# Sequence variants of a minibinder against a DUF3168 protein

The target is a DUF3168 domain-containing protein from Bacillota.

Target sequence: MSVNATLKAALEAVAPVEADTYEGELEKYITIAYNTIPVDFADDEPGHERFLLTVTLFAPTGADTVADRAAIKRALVGVGTTWPTLTNASDKNGQQLVFECELVLAAGVE

Starting minibinder: SRLRRYYRLMYYAWRFFFRKFLQEAIRAAQRIARRGATAASVRQLRRVAGKAARTYRQYMRWKRLFFQ

Predicted structure:
């Protein structure tokens, strides 16, 4: 199972996971973005890949997201990430809560 | 509004990626300074510096779009 599919399955218990280009009517949803560094090389092949993750929760300005934030952090740690840090990117038009963490997986496994 | 939300999303994502790759490039250079260059350490520095440069261009693109 891909990294994206694994993260989506864990996070959809909290809110719908949508593409970063989502233009629908949902006010509360989650997006996933990541990038990778290959690490632990042997024989010019990486042993692991280090995934840098941004998981973003969108919610209306007045929504209480305390439980949602805790659930997202636990879902991420549950799949093996570092403990996420939260950056508040909200503005007057809504909440945008960015969870930043990392996940290391064996390279070439999927 | 939705377009600006997307620019903000991309801005924060690529800002994080750039900061992490820049950090890794600095660490790789420091390792060479402390321990001397090897073929492996030079390859790693080149790899992460290349990532840092590419992510910087993405970060700056999304920053310009979000703040225009």

All structures and binding effects described here are computed, not measured.

1. Does predicted binding survive M10K/K20V/R47Q intact? Yes, and it improves on the starting design. In the binder's first helix, Met10 only grazes the target's loop residue Asp20, whereas Lys10 forms a salt bridge with it. Binder Val20 stays against target Leu52, shedding both the lysine's salt bridge to Glu102 and its proximity to the like-charged Arg50. In the second helix, Gln47 loses most of the arginine's contact with target Phe41. The new salt bridge may drive the gain, but no replacement is isolated. This mutant becomes the current lead.

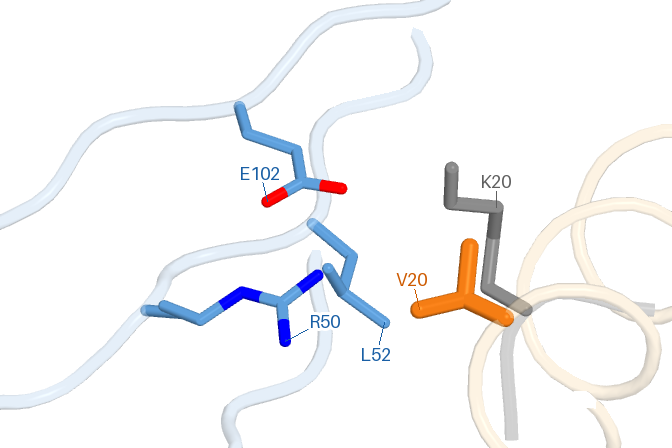
K20V beside target Arg50, Leu52 and Glu102, with the old side chain in gray, the new one in orange and target residues in blue. In every panel, a dashed line is a polar contact in that particular model; a bond that most other predictions lack is treated as absent in the text.

2. True or false: would R5I/Y6T/Y12F/F16M boost predicted affinity? False; it falls sharply, and the lead stays. In the lead, Arg5 rests on target Phe58, Tyr6 on Asp20 and Thr21, Tyr12 on Thr87, Ala89 and Val98, and Phe16 on Leu52, Leu53 and Glu100. The mutant cannot be placed reliably on the target, perhaps because so much of the first helix's contact surface changes at once.

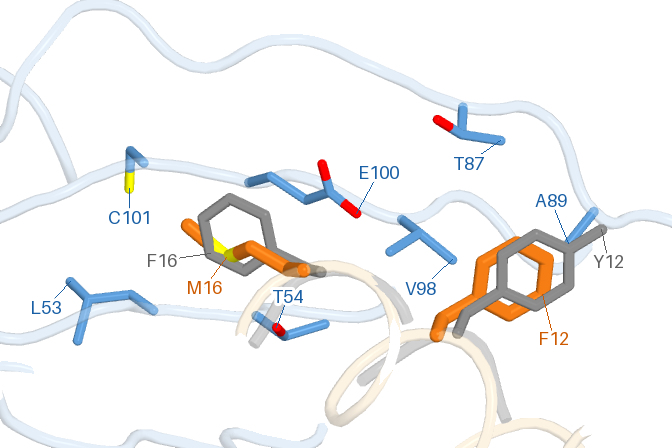
F16M and Y12F with target residues including Leu53, Thr87, Ala89, Val98 and Glu100.

3. In which direction does R43P shift predicted affinity? Steeply downward, so it is set aside. Arg43, in the binder's second helix, forms a salt bridge with the target's loop residue Asp44. Proline cannot supply that charge and tends to disrupt helices. Either effect could explain why the mutant has no dependable modelled position on the target.

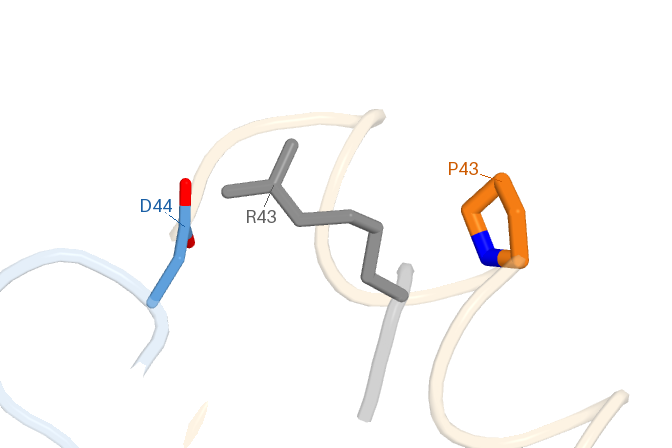
R43P laid onto the earlier design's pose, beside target Asp44.

4. Is R2P/F16D/V48E a gain, a loss or neutral for predicted binding? A large loss, and the lead is unchanged. In the lead, Arg2 hydrogen-bonds to the backbone of target Glu23, Phe16 lies across the target's strands, and Val48 has no consistent partner. The mutant's placement is too uncertain to read contacts from. One plausible problem is that Asp16 would put negative charge beside the target's hydrophobic Leu52 and acidic Glu100, though the other replacements may contribute.

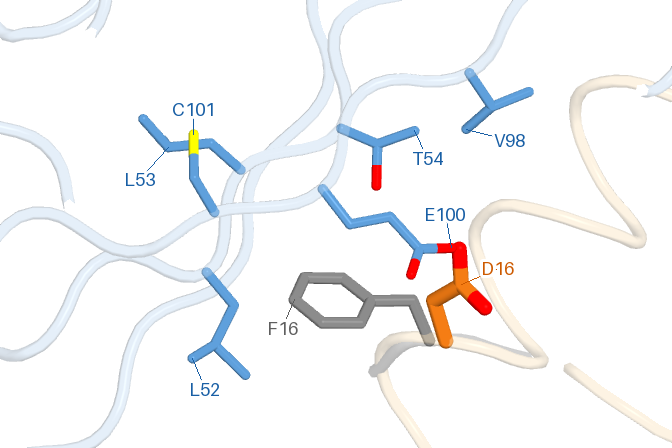
F16D laid onto the earlier design's pose, with target residues including Leu52, Leu53 and Glu100.

5. True or false: is Q47R predicted to bind less tightly than the current lead? False; it is predicted to bind more tightly. Where Gln47 just brushes target Phe41, the restored arginine lies against both Pro38 and Phe41, probably helped by its longer reach and flat guanidinium group. Elsewhere, binder Leu9 gains contact with target Thr31, and binder Arg27 no longer sits near target Arg50. The replacement is carried forward.

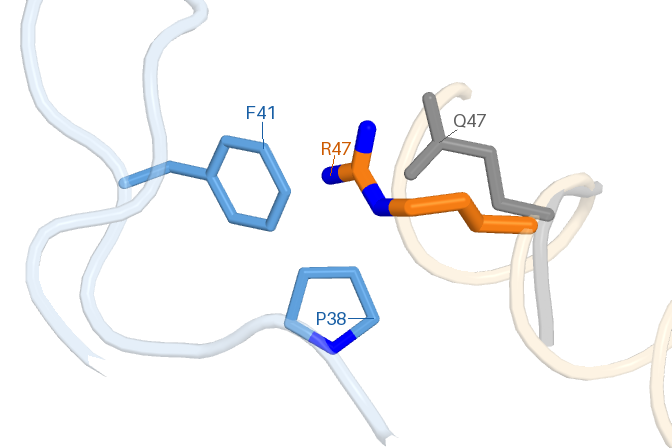
Q47R beside target Pro38 and Phe41.

6. Does modelled binding hold up under A13R? Yes, and it strengthens. The small Ala13 in the first helix touches target Thr54. Arginine keeps that contact, reaches Ala33, and engages target Asp20 through a salt bridge and a hydrogen bond to its backbone. Binder Tyr6 and Leu9 lose touch with that aspartate, but the new interactions appear to outweigh the cost. This mutant takes the lead.

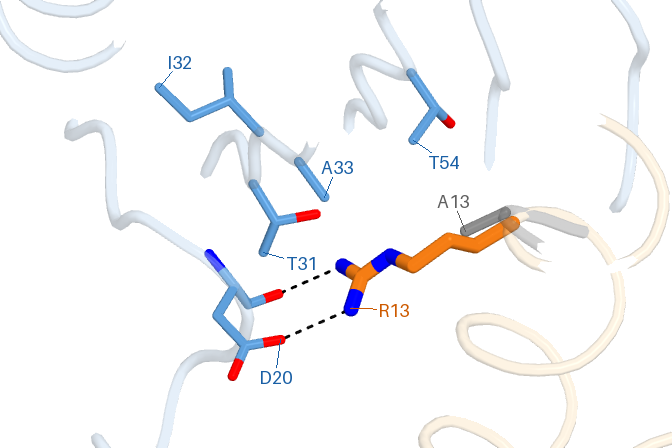
A13R with target Asp20, Thr31, Ile32, Ala33 and Thr54.

7. True or false: would R2K/R4K/L9Y/F17W raise computed affinity? False; it goes down, and the lead stays. Tyr9 adds hydrogen bonds to target Asp20 and Thr31, and Trp17 bonds to the backbone of target Leu52. However, Lys2 loses the arginine's bonds to the backbone of target Glu23 and Gly24, Lys4 loses a faint contact with Asp91, and binder Arg13 no longer bonds to the Asp20 backbone. New hydrogen bonds do not guarantee a better prediction when others disappear.

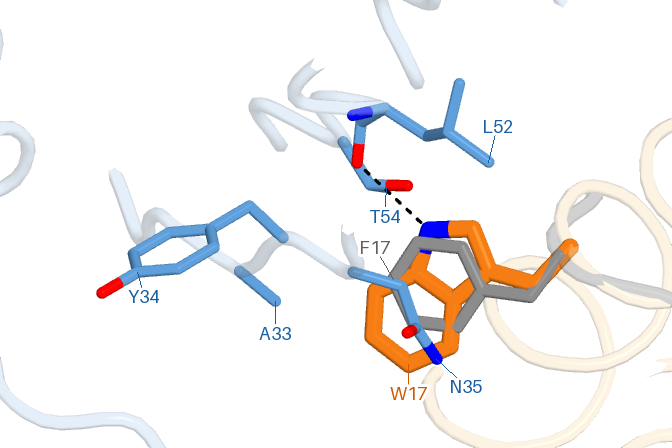
F17W with target Ala33, Tyr34, Asn35, Leu52 and Thr54.

8. Which way does F21I move expected affinity? Neither way; it is about unchanged, and the lead keeps Phe21. Isoleucine preserves this first-helix position's contacts with target Ile37 and Leu52 while giving up Asn35. Other contacts shift in both directions. A branched hydrophobic side chain seems to cover this patch about as well as an aromatic ring.

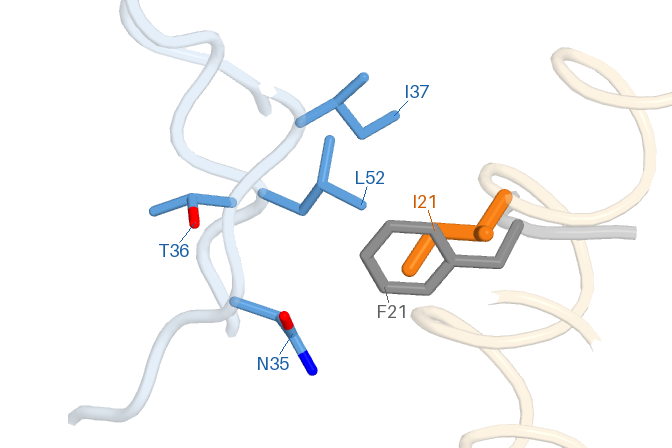
F21I with target Asn35, Thr36, Ile37 and Leu52.

9. Does L9K/R19H/V20F/R43N count as a predicted gain, a loss or neutral? A loss, so none of it is kept. Lys9 trades contact with target Thr56 for a salt bridge to Asp20, and binder Phe20 extends beyond target Leu52 to Arg50 and Glu102. But His19 and Asn43 give up the arginines' salt bridges to target Glu100 and Asp44, respectively. Those missing charge pairs may outweigh the additions.

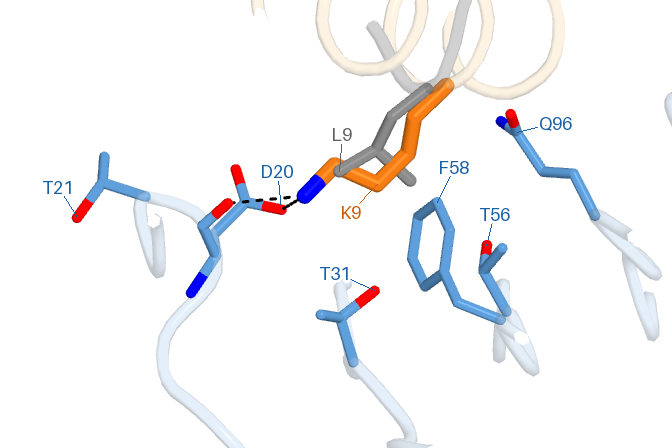
L9K with target residues including Asp20, Thr56 and Phe58.

10. True or false: is R13Q/V20K/F21I/Q44Y expected to bind less tightly than the current lead? False; modelled binding is tighter. Gln13 hydrogen-bonds to target Asp20 in place of the arginine's salt bridge, while binder Lys20 recovers its pairing with target Glu102. Ile21 still covers target Ile37 and Leu52. In the second helix, Tyr44 settles against target Phe41, which glutamine only skimmed. That aromatic contact and the restored charge pair are plausible contributors, though neither is tested alone. All four replacements enter the lead.

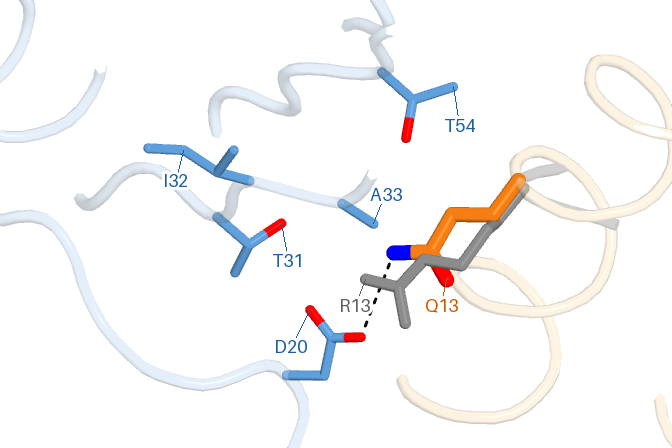
R13Q with target Asp20, Thr31, Ile32, Ala33 and Thr54.

11. Does predicted binding survive Q13R intact? Yes, at about the same level, and Gln13 stays. Arginine restores the salt bridge to target Asp20, but binder Tyr6 and Leu9 again lose contact with that residue. The effects seem to cancel, suggesting that position 13 can serve the aspartate with either a charged or a neutral hydrogen-bond donor.

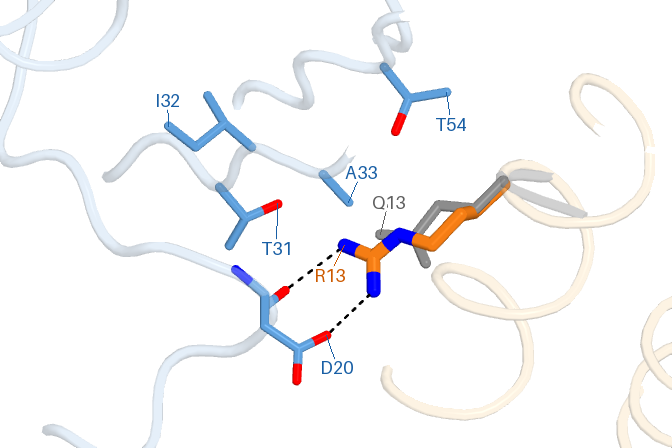
Q13R with target Asp20, Thr31, Ile32, Ala33 and Thr54.

12. True or false: would R2K boost modelled affinity? False; it stays level, and the lead retains Arg2. Lysine still rests against target Glu23 and bonds to the Gly24 backbone, although the bond to the Glu23 backbone goes. In this design, either long, positive side chain appears to suit the target's loop.

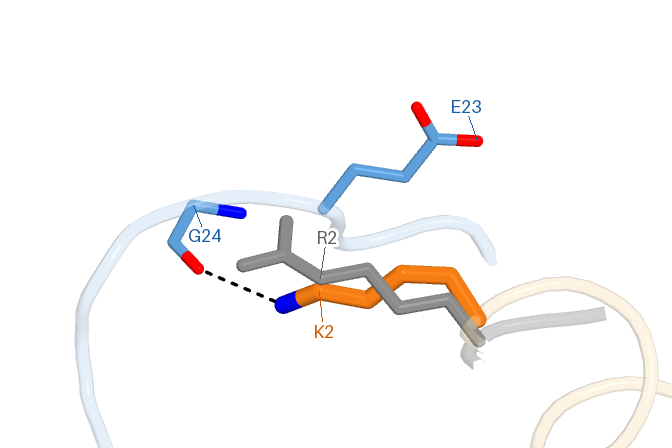
R2K beside target Glu23 and Gly24.

13. In which direction does R8Y/Q13R/R19H/E24K push computed affinity? Far downward, leaving the lead in place. No trustworthy bound arrangement emerges, but the replacements remove salt bridges from binder Arg8, Arg19 and Glu24 to target Asp91, Glu100 and Arg50, respectively. Lys24 would also bring positive charge toward Arg50. Since Q13R alone is neutral, the other replacements are the likelier causes.

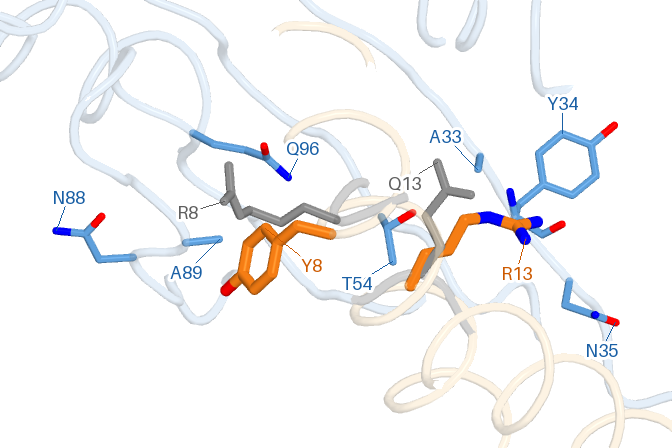
R8Y and Q13R laid onto the earlier design's pose, with target residues including Ala33, Thr54, Ala89 and Gln96.

14. Is Y12N/F16L/K51H a gain, a loss or neutral for modelled binding? A large loss, and it is dropped. Asn12 hydrogen-bonds to target Gln96 but abandons the tyrosine's contacts with Thr87, Ala89 and Val98. Leu16 keeps target Thr54 and Glu100 while losing Leu52 and Leu53. His51 retains a bond to target Asn35 but loses those to Thr36. Each new side chain is shorter, so the combined loss of reach and coverage is a reasonable explanation.

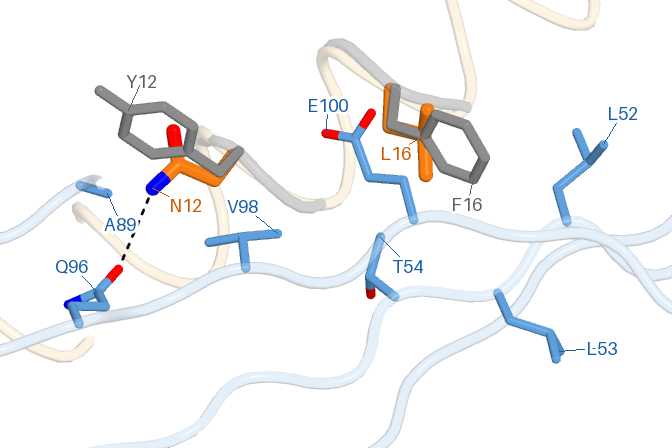
F16L and Y12N with target residues including Leu52, Thr54, Ala89, Gln96 and Glu100.

15. True or false: is R5P/K10T/I21V predicted to bind less tightly than the current lead? True, by a wide margin, so the lead stands. Pro5 loses the arginine's hydrogen bond to target Tyr29 and contact with Phe58, and may distort the first helix. Thr10 forfeits the salt bridge to target Asp20, and Val21 reaches target Ile37 but no longer Leu52. Binder Tyr6 also loses its loop contacts, and Arg8 its salt bridge, suggesting a wider disturbance.

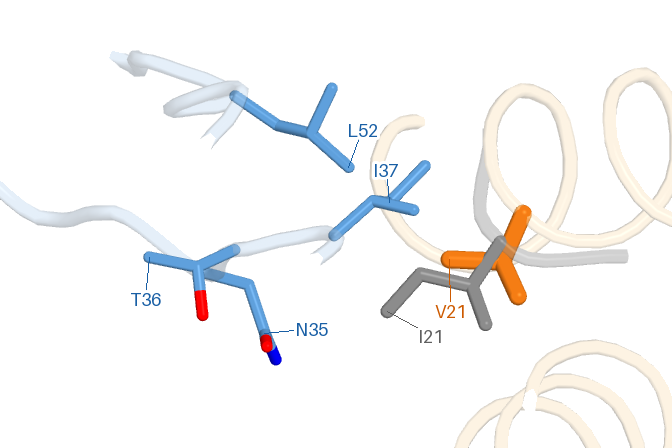
I21V with target Asn35, Thr36, Ile37 and Leu52.

16. Does computed binding come through F16Y intact? Yes, essentially unchanged, and Phe16 is kept. Tyrosine preserves the ring's contacts with target Leu52, Leu53, Thr54 and Glu100 and adds a hydrogen bond to the Cys101 backbone. Binder Lys20 now lies near the like-charged target Arg50, which might offset that bond, though the contacts do not settle this.

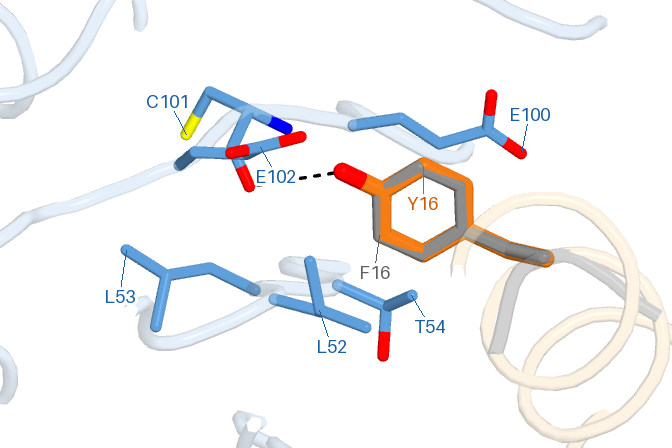
F16Y with target residues including Leu52, Thr54, Glu100 and Cys101.

The best design overall is mutant 10, which differs from the start by M10K/A13Q/F21I/Q44Y. It is predicted to bind far better than the start, and its interface is modelled with confidence.

Final sequence: SRLRRYYRLKYYQWRFFFRKILQEAIRAAQRIARRGATAASVRYLRRVAGKAARTYRQYMRWKRLFFQ

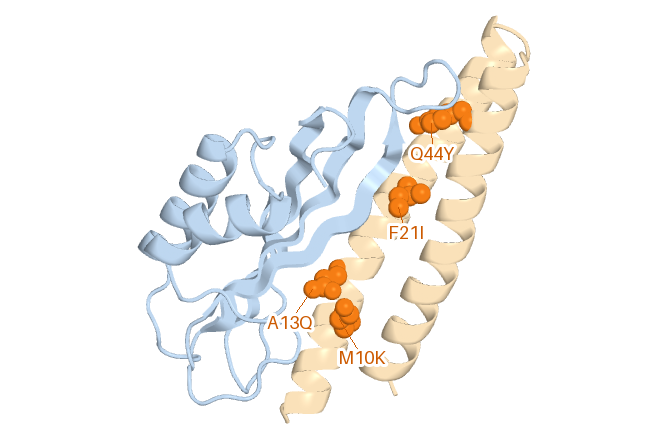
The whole final complex, with the target in pale blue, the binder in pale orange and side chains that differ from the start as orange spheres.

What does this target want from a binder? The predictions favor a helix that lays large, hydrophobic side chains across its strands. Binder Leu9, Tyr12, Phe16, Phe17 and Ile21 supply that face, with the last three gathered around target Leu52. Position 16 accepts phenylalanine or tyrosine, and position 21 phenylalanine or isoleucine.

Around that face, the predictions favor complementary polar groups. Target Asp20 is served by binder Lys10 and by glutamine or arginine at position 13. Binder Arg8, Arg19, Lys20 and Arg43 pair with target Asp91, Glu100, Glu102 and Asp44, while binder Glu24 meets target Arg50. Binder Arg5 and Lys51 add hydrogen bonds, and position 2 takes arginine or lysine. On the second helix, arginine is preferred to glutamine at 47, where it joins Tyr44 against target Phe41.

The predictions disfavor proline in the helices, most clearly at position 43. They also argue against shrinking the central aromatic residues, stripping away salt bridges or placing like charges together, although that evidence comes from mutants with several replacements at once.